# Mutating a minibinder against a core-binding domain

The target was the core-binding (CB) domain-containing protein from Schaedlerella arabinosiphila.

Target sequence: MTVSRRCQMSKKDTALFWDTAHRYLDHYLKVIRQVSRHTIDSYRDCLNSFINYLDEVGHVSRKTISFHNFEKETLKRYQSWMVTERSLAPKTCNLRMTAIRALLEYAAQEYLWIMPFYTDAW

Starting binder sequence: SERLFLQLELPNEEGKKISEERKEKIKEEIAKALEEEAGIEGVDKSKINIYSEEDMGFPYDDDDEVVANIMVEGVPDVSIDLDKLEERLAQ

Co-folded model of the target and the binder:
């Protein structure tokens, strides 16, 4: 693999992430599962919190984010950061981790290579 | 089925939003590139899905570029020249 091909694969992984997240929130939850708007908004806010963490602390921008950034060690650092650096209540931390795992569960149904990220998120 | 994923970085014209006119031009250029570079003809533009950061409700820091994340349904994961595509779309 060349550096150029590796860069194109990274861009494809990012587009896949955003397409998957979009279809999860705006089609799967809304149309297929018919989940309330309140729950969809809550999950969007929880996911945005992690996306902001990746950008601000993890140095992973919205231009380069992918499901590879949902690996076990990254999620462990996020969970620790919410407690130690943000002093968030356990209920809030659990809700944010639940939103992440729900997205991974949906994504793993679409793309089998994501399944290990889902299983490791516990 | 098969899905092609692309990411384009384009000049930010107004508010990080990609206008419907601009989306149509992006779809036209993608279909053209797929035909010319990958030999894939007759790409249905209704199968080209374009997402900006603002379409998702996940706001993104201001800069001079907007990012278009793209999924083309029914097209295999082929390679096209993204730099050339971005140059055409930046005009």
């Amino acid at each position: 693999m060349t550096v150029s091909r590796r860069c194109q694969m990274s861009k494809k992984d990012t587009a896949l992430f955003w397409d998957t997240a979009h279809r999860y929130l705006d089609h799967y939850l809304k149309v297929i599962r018919q989940v309330s708007r309140h729950t969809i908004d809550s999950y969007r806010d929880c996911l945005n919190s992690f996306i902001n963490y990746l950008d601000e602390v993890g140095h992973v921008s919205r231009k380069t984010i992918s499901f590879h950034n949902f690996e076990k060690e990254t999620l462990k650092r996020y969970q620790s950061w919410m407690v130690t650096e943000r002093s968030l209540a356990p209920k809030t931390c659990n809700l944010r981790m639940t939103a992440i795992r729900a997205l991974l569960e949906y994504a793993a149904q679409e793309y089998l290579w994501i399944m290990p990220f889902y299983t490791d998120a516990w | 089925s098969e899905r092609l994923f692309l990411q384009l970085e384009l000049p930010n014209e107004e508010g990080k939003k990609i206008s419907e006119e601009r989306k149509e031009k992006i779809k036209e250029e993608i279909a053209k590139a797929l035909e010319e570079e990958a030999g894939i003809e007759g790409v249905d533009k209704s199968k080209i899905n374009i997402y900006s950061e603002e379409d998702m409700g996940f706001p993104y820091d201001d800069d001079d570029e907007v990012v278009a994340n793209i999924m083309v349904e029914g097209v295999p994961d082929v390679s096209i020249d993204l730099d050339k595509l971005e140059e055409r779309l930046a005009q």

All structures and binding outcomes here were predicted computationally, and none was measured in an experiment.

## Design 1: F5I and F58L

The model suggested that F5I with F58L hindered recognition of the target. On the binder's first strand, Phe5 had lain against target Lys12, Ala15, Leu16 and Asp19; isoleucine reached only Ala15 and Asp19. In a binder loop, Leu58 kept target Trp18 and Asn48 but exchanged Ile51 for Arg44. The smaller side chains probably covered these surfaces less well, so the starting binder remained the working design.

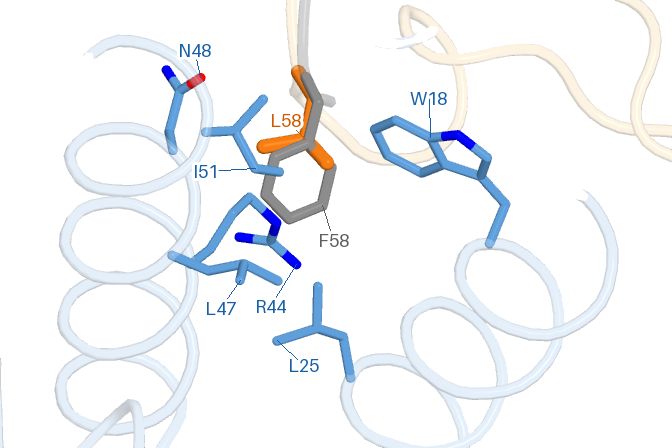
F58L beside target Trp18, Asn48 and Ile51, with the old side chain gray, the new one orange and target residues blue. In every panel, a dashed line is a polar contact in that particular model; the description keeps to bonds found in a majority of the models.

## Design 2: E65N and E86Q

Introduced into this binder, E65N and E86Q were a predicted setback for binding. Glu65, on the third strand, had only grazed target Lys63, and neither Asn65 nor helical position 86 made a lasting contact. Binder Gln7 lost its hydrogen bond to the Lys63 backbone, a possible indirect cost, although binder Glu9 gained a salt bridge with that lysine.

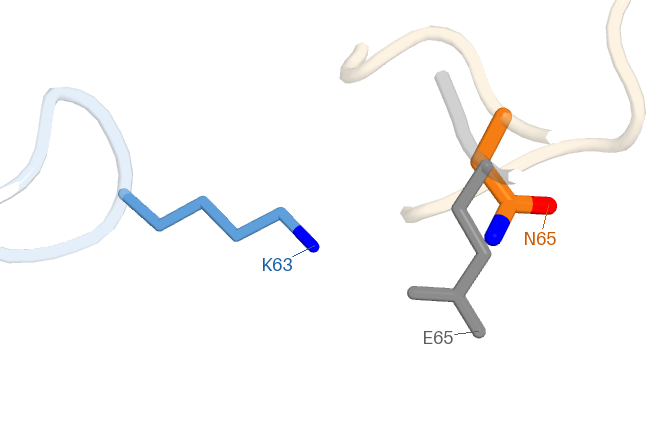
E65N near target Lys63.

## Design 3: R3E and Q7N

When R3E and Q7N were modeled, the complex was greatly destabilized. Reversing the charge at binder position 3 removed a salt bridge to target Glu110, while preserving a hydrogen bond to Tyr111. Along the same strand, the shorter Asn7 still touched target Lys11 but lost Thr14 and the Lys63 backbone. Either loss could have been responsible.

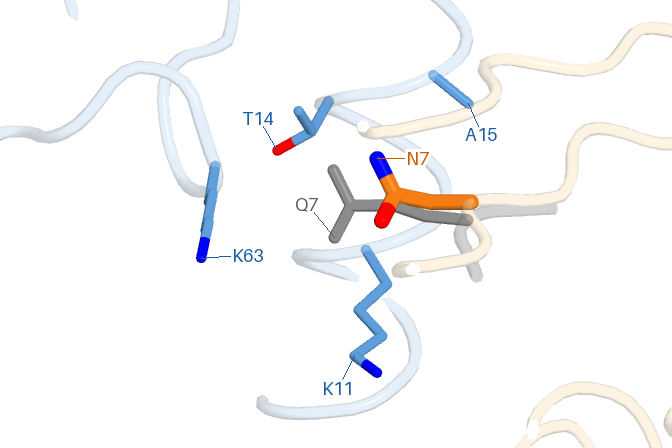
Q7N with target Lys11, Thr14, Ala15 and Lys63.

## Design 4: P59E and E86R

The binder with P59E and E86R was predicted to outbind the working design, and replaced it. Glu59 brushed target Arg62, where proline had made no steady contact, and Arg86 stayed clear of the target. Binder Glu53 gained a salt bridge to Arg62, while binder Tyr51 lost its hydrogen bond to target Asp19. Removing proline may have let the loop settle differently, but neither mutation was tested alone.

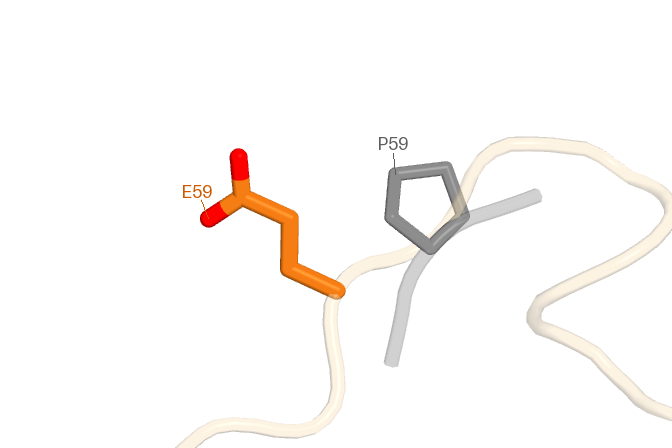
P59E, with no target residue close enough to be drawn.

## Design 5: N49S and Y60F

The variant with N49S and Y60F was predicted to bind far less tightly than the working design. Position 49, on the second strand, barely reached target Asp19 in either form, and loop position 60 had no steady partner. These contacts explained little, though binder Gln7 lost its bond to the target Lys63 backbone and binder Glu53 its bridge to target Arg62.

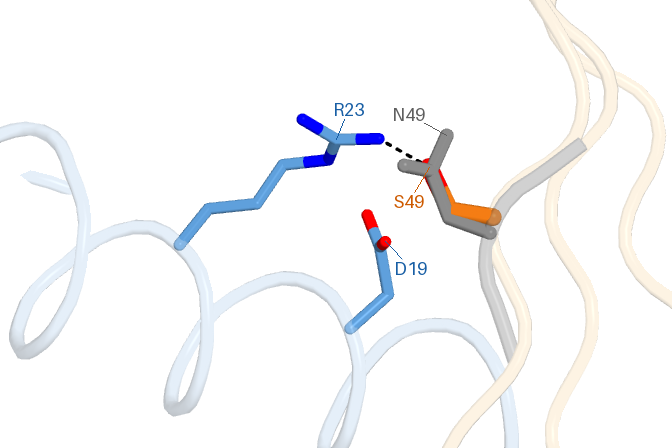
N49S near target Asp19 and Arg23.

## Design 6: R3K and E54D

With R3K and E54D, affinity for the target was expected to increase, and this became the working design. Lys3 preserved arginine's salt bridge to target Glu110, hydrogen bond to Tyr111 and proximity to the like-charged Arg23. Loop position 54 remained out of contact. Binder Tyr51 regained its hydrogen bond to target Asp19, which may have supplied the benefit.

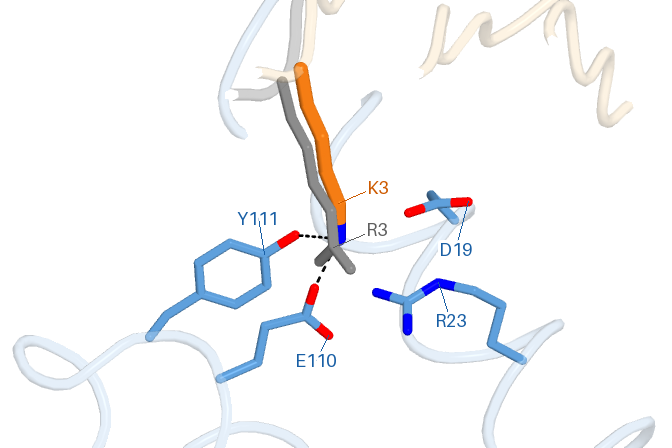
R3K with target Asp19, Arg23, Glu110 and Tyr111.

## Design 7: Y51H and D55Y

The model suggested that Y51H with D55Y impaired recognition. His51 retained tyrosine's contacts with target Asp19 and His22. Binder Asp55 had rested on His22, and Tyr55 hydrogen-bonded to both His22 and target Asp26. However, binder Met56 lost His22, and the bridge from binder Glu53 to target Arg62 broke. The bulky tyrosine may have gained its bonds at its neighbors' expense.

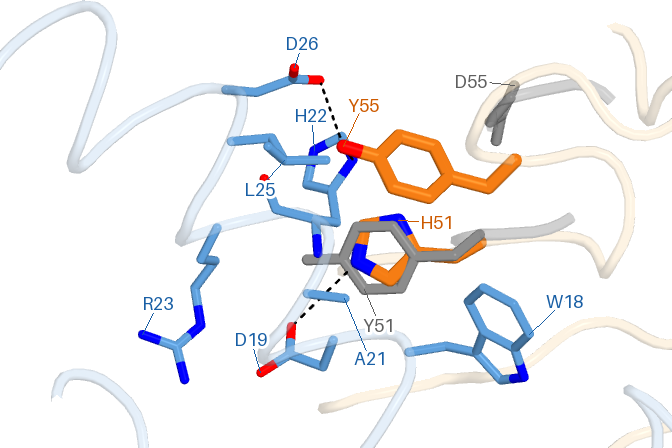
Y51H and D55Y around target Asp19, His22 and Asp26.

## Design 8: Y51Q and D61E

Together, Y51Q and D61E were a computed setback for binding. Gln51 hydrogen-bonded to target His22 but gave up Asp19, and binder Met56 again lost His22. Loop position 61 made no steady contact before or after. Tyrosine's ring and hydroxyl seemed better suited to spanning Asp19 and His22.

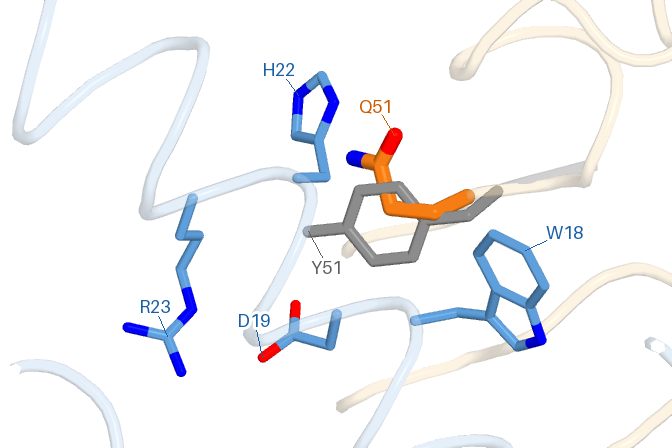
Y51Q beside target Trp18, Asp19, His22 and Arg23.

## Design 9: I70L and D77G

When I70L and D77G were modeled, the complex became much less stable. Third-strand position 70 only skimmed target Ala15 in both forms. Gly77 eliminated the salt bridge from binder Asp77 to target Lys12 and probably loosened its loop. Contacts around binder Met56 also shifted, and binder Glu53 lost its bridge to target Arg62.

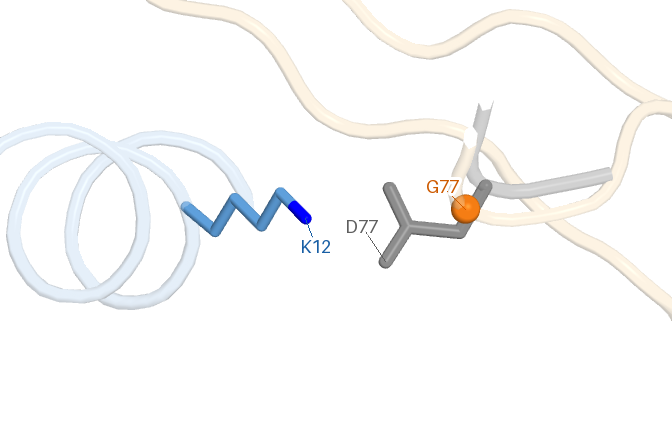
D77G near target Lys12.

## Design 10: K3F and E65R

The binder with K3F and E65R was predicted to underperform the working design by a wide margin. Phe3, lacking charge or a hydrogen-bonding group, lost target Glu110 and Tyr111 and merely grazed Arg23. Arg65 lost glutamate's faint contact with target Lys63. As in design 3, the result suggested a need for positive charge at binder position 3.

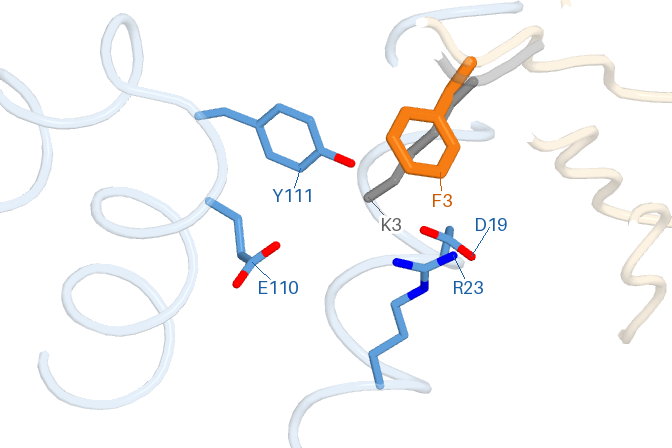
K3F with target Asp19, Arg23, Glu110 and Tyr111.

## Design 11: D63L and V67Y

The variant with D63L and V67Y was predicted to bind less tightly than the working design. Binder Asp63, in a loop, had formed a salt bridge with target Lys63, whereas leucine found no partner. On the third strand, Tyr67 simply touched Lys63 as valine had. New polar contacts from binder Glu59 and Asp61 to target Arg62 apparently did not compensate.

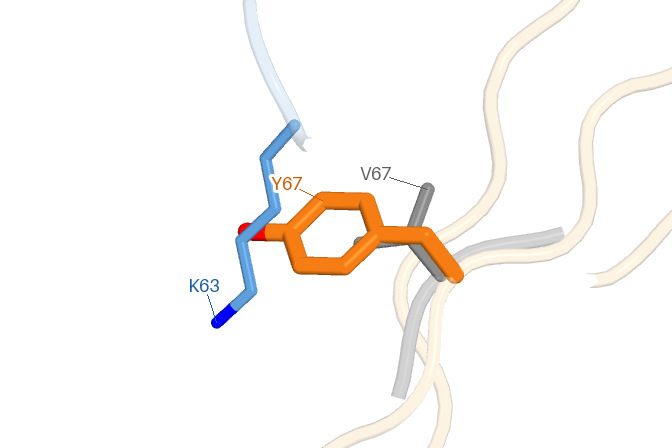
V67Y beside target Lys63.

## Design 12: E53Y and D77Q

With E53Y and D77Q, affinity was expected to fall sharply. Tyr53 lay against target Trp18 and Arg62 and hydrogen-bonded to the Arg62 backbone, but could not keep glutamate's salt bridge. Gln77 likewise touched target Lys12 without pairing charges. Neutral contacts appeared to be poor substitutes for these ionic pairs.

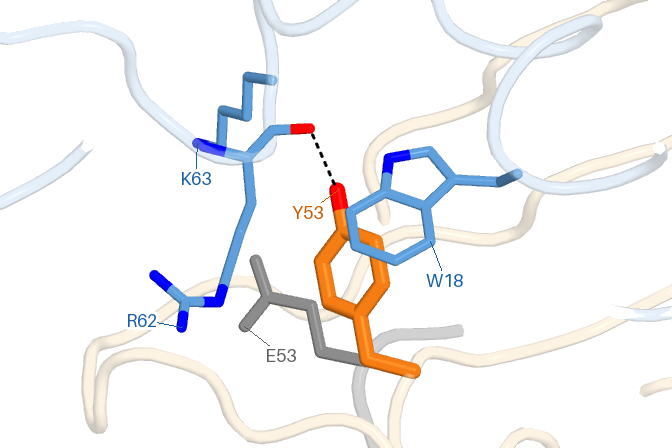
E53Y with target Trp18, Arg62 and Lys63.

## Design 13: F5M and E59I

The model suggested that F5M with E59I severely hindered recognition. It could not place the binder reliably, so no new contacts could be interpreted. The mutations had removed the ring lying across target Ala15 and Leu16 and an acidic group near target Arg62.

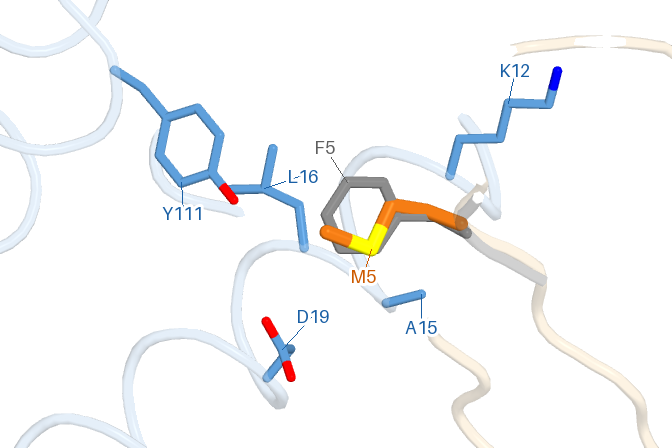
F5M with target Lys12, Ala15, Leu16, Asp19 and Tyr111.

## Design 14: F58Y and D77W

Introduced together, F58Y and D77W were a major predicted setback, and the binding arrangement was again uncertain. Binder Phe58 had contacted target Trp18, Asn48, Ile51 and Arg62, and binder Asp77 had paired with target Lys12. Adding a hydroxyl to the first site or removing the charge from the second could each have been costly.

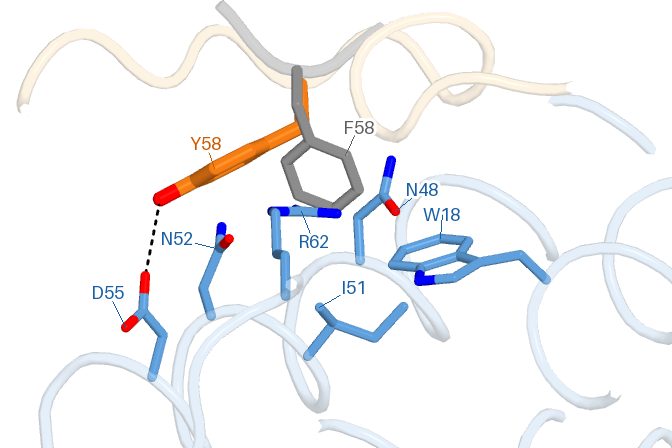
F58Y near target Trp18, Asn48, Ile51 and Arg62.

## Design 15: F5L and F58Y

When F5L and F58Y were modeled, the complex was strongly destabilized. Leu5 kept target Lys12, Ala15 and Leu16 but lost Asp19. Tyr58 gained a hydrogen bond to target Asn48 but left Trp18, and binder Glu53 lost its bridge to target Arg62. Phenylalanine appeared to fit better, although the two sites' contributions could not be separated.

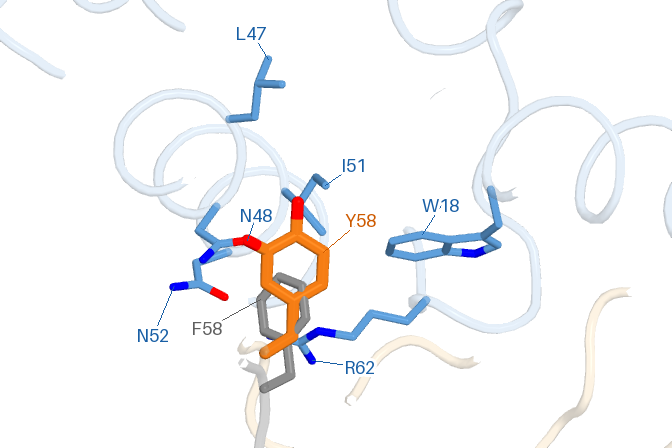
F58Y among target Trp18, Leu47, Asn48, Ile51 and Arg62.

## Design 16: K3R and M56W

The binder with K3R and M56W was predicted to outbind the working design, and was kept. Arg3 made the same contacts as lysine. In the binder loop, Met56 had touched target Trp18, His22 and Leu25; Trp56 added Ala21, Arg44, Leu47 and Ile51 and still hydrogen-bonded to Asn48. Binder Asn49 also gained a hydrogen bond to target Asp19. The broad indole ring plausibly filled this largely nonpolar site better, though it was not tested alone.

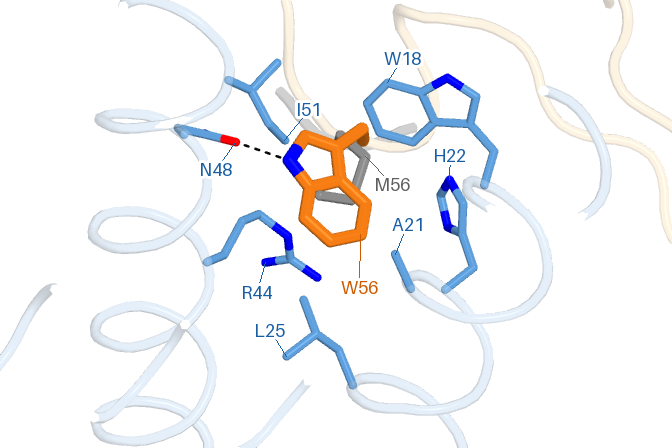
M56W among target Trp18, Ala21, His22, Leu25, Arg44, Asn48 and Ile51.

## The final binder and the target's preferences

Design 16 was the best overall, with a confidently modeled interface and far better predicted binding than the start. It carried E54D, M56W, P59E and E86R, with position 3 restored to arginine.

Final binder sequence: SERLFLQLELPNEEGKKISEERKEKIKEEIAKALEEEAGIEGVDKSKINIYSEDDWGFEYDDDDEVVANIMVEGVPDVSIDLDKLRERLAQ

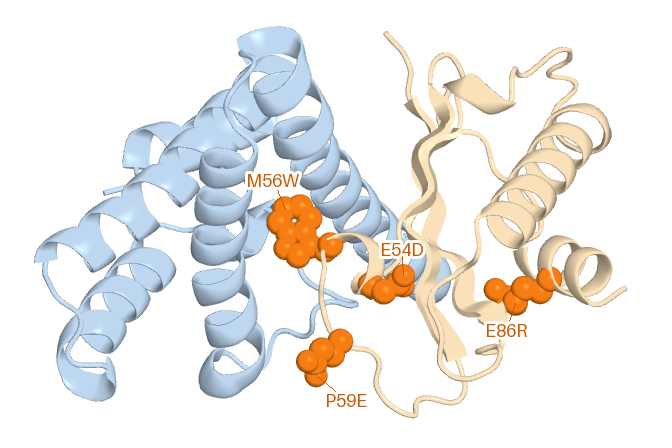
The final complex, with the target pale blue, the binder pale orange and side chains that differ from the start as orange spheres.

The predictions favored aromatic side chains against the target's helices: binder Trp56 and Phe58 around target Trp18 and Ile51, Phe5 across Ala15 and Leu16, and Tyr51 spanning Asp19 and His22. Binder Asn69 and Met71, never varied, added contacts nearby.

They also favored complementary charges: arginine or lysine at binder position 3 for target Glu110, and acidic residues at 53, 63 and 77 for target Arg62, Lys63 and Lys12, respectively. Binder Gln7 supplied a hydrogen bond to the Lys63 backbone.

Since mutations came in pairs, these preferences remained inferences. The predictions argued against replacing either phenylalanine, shortening Gln7, or trading salt bridges for neutral bulk, even when that offered new hydrogen bonds.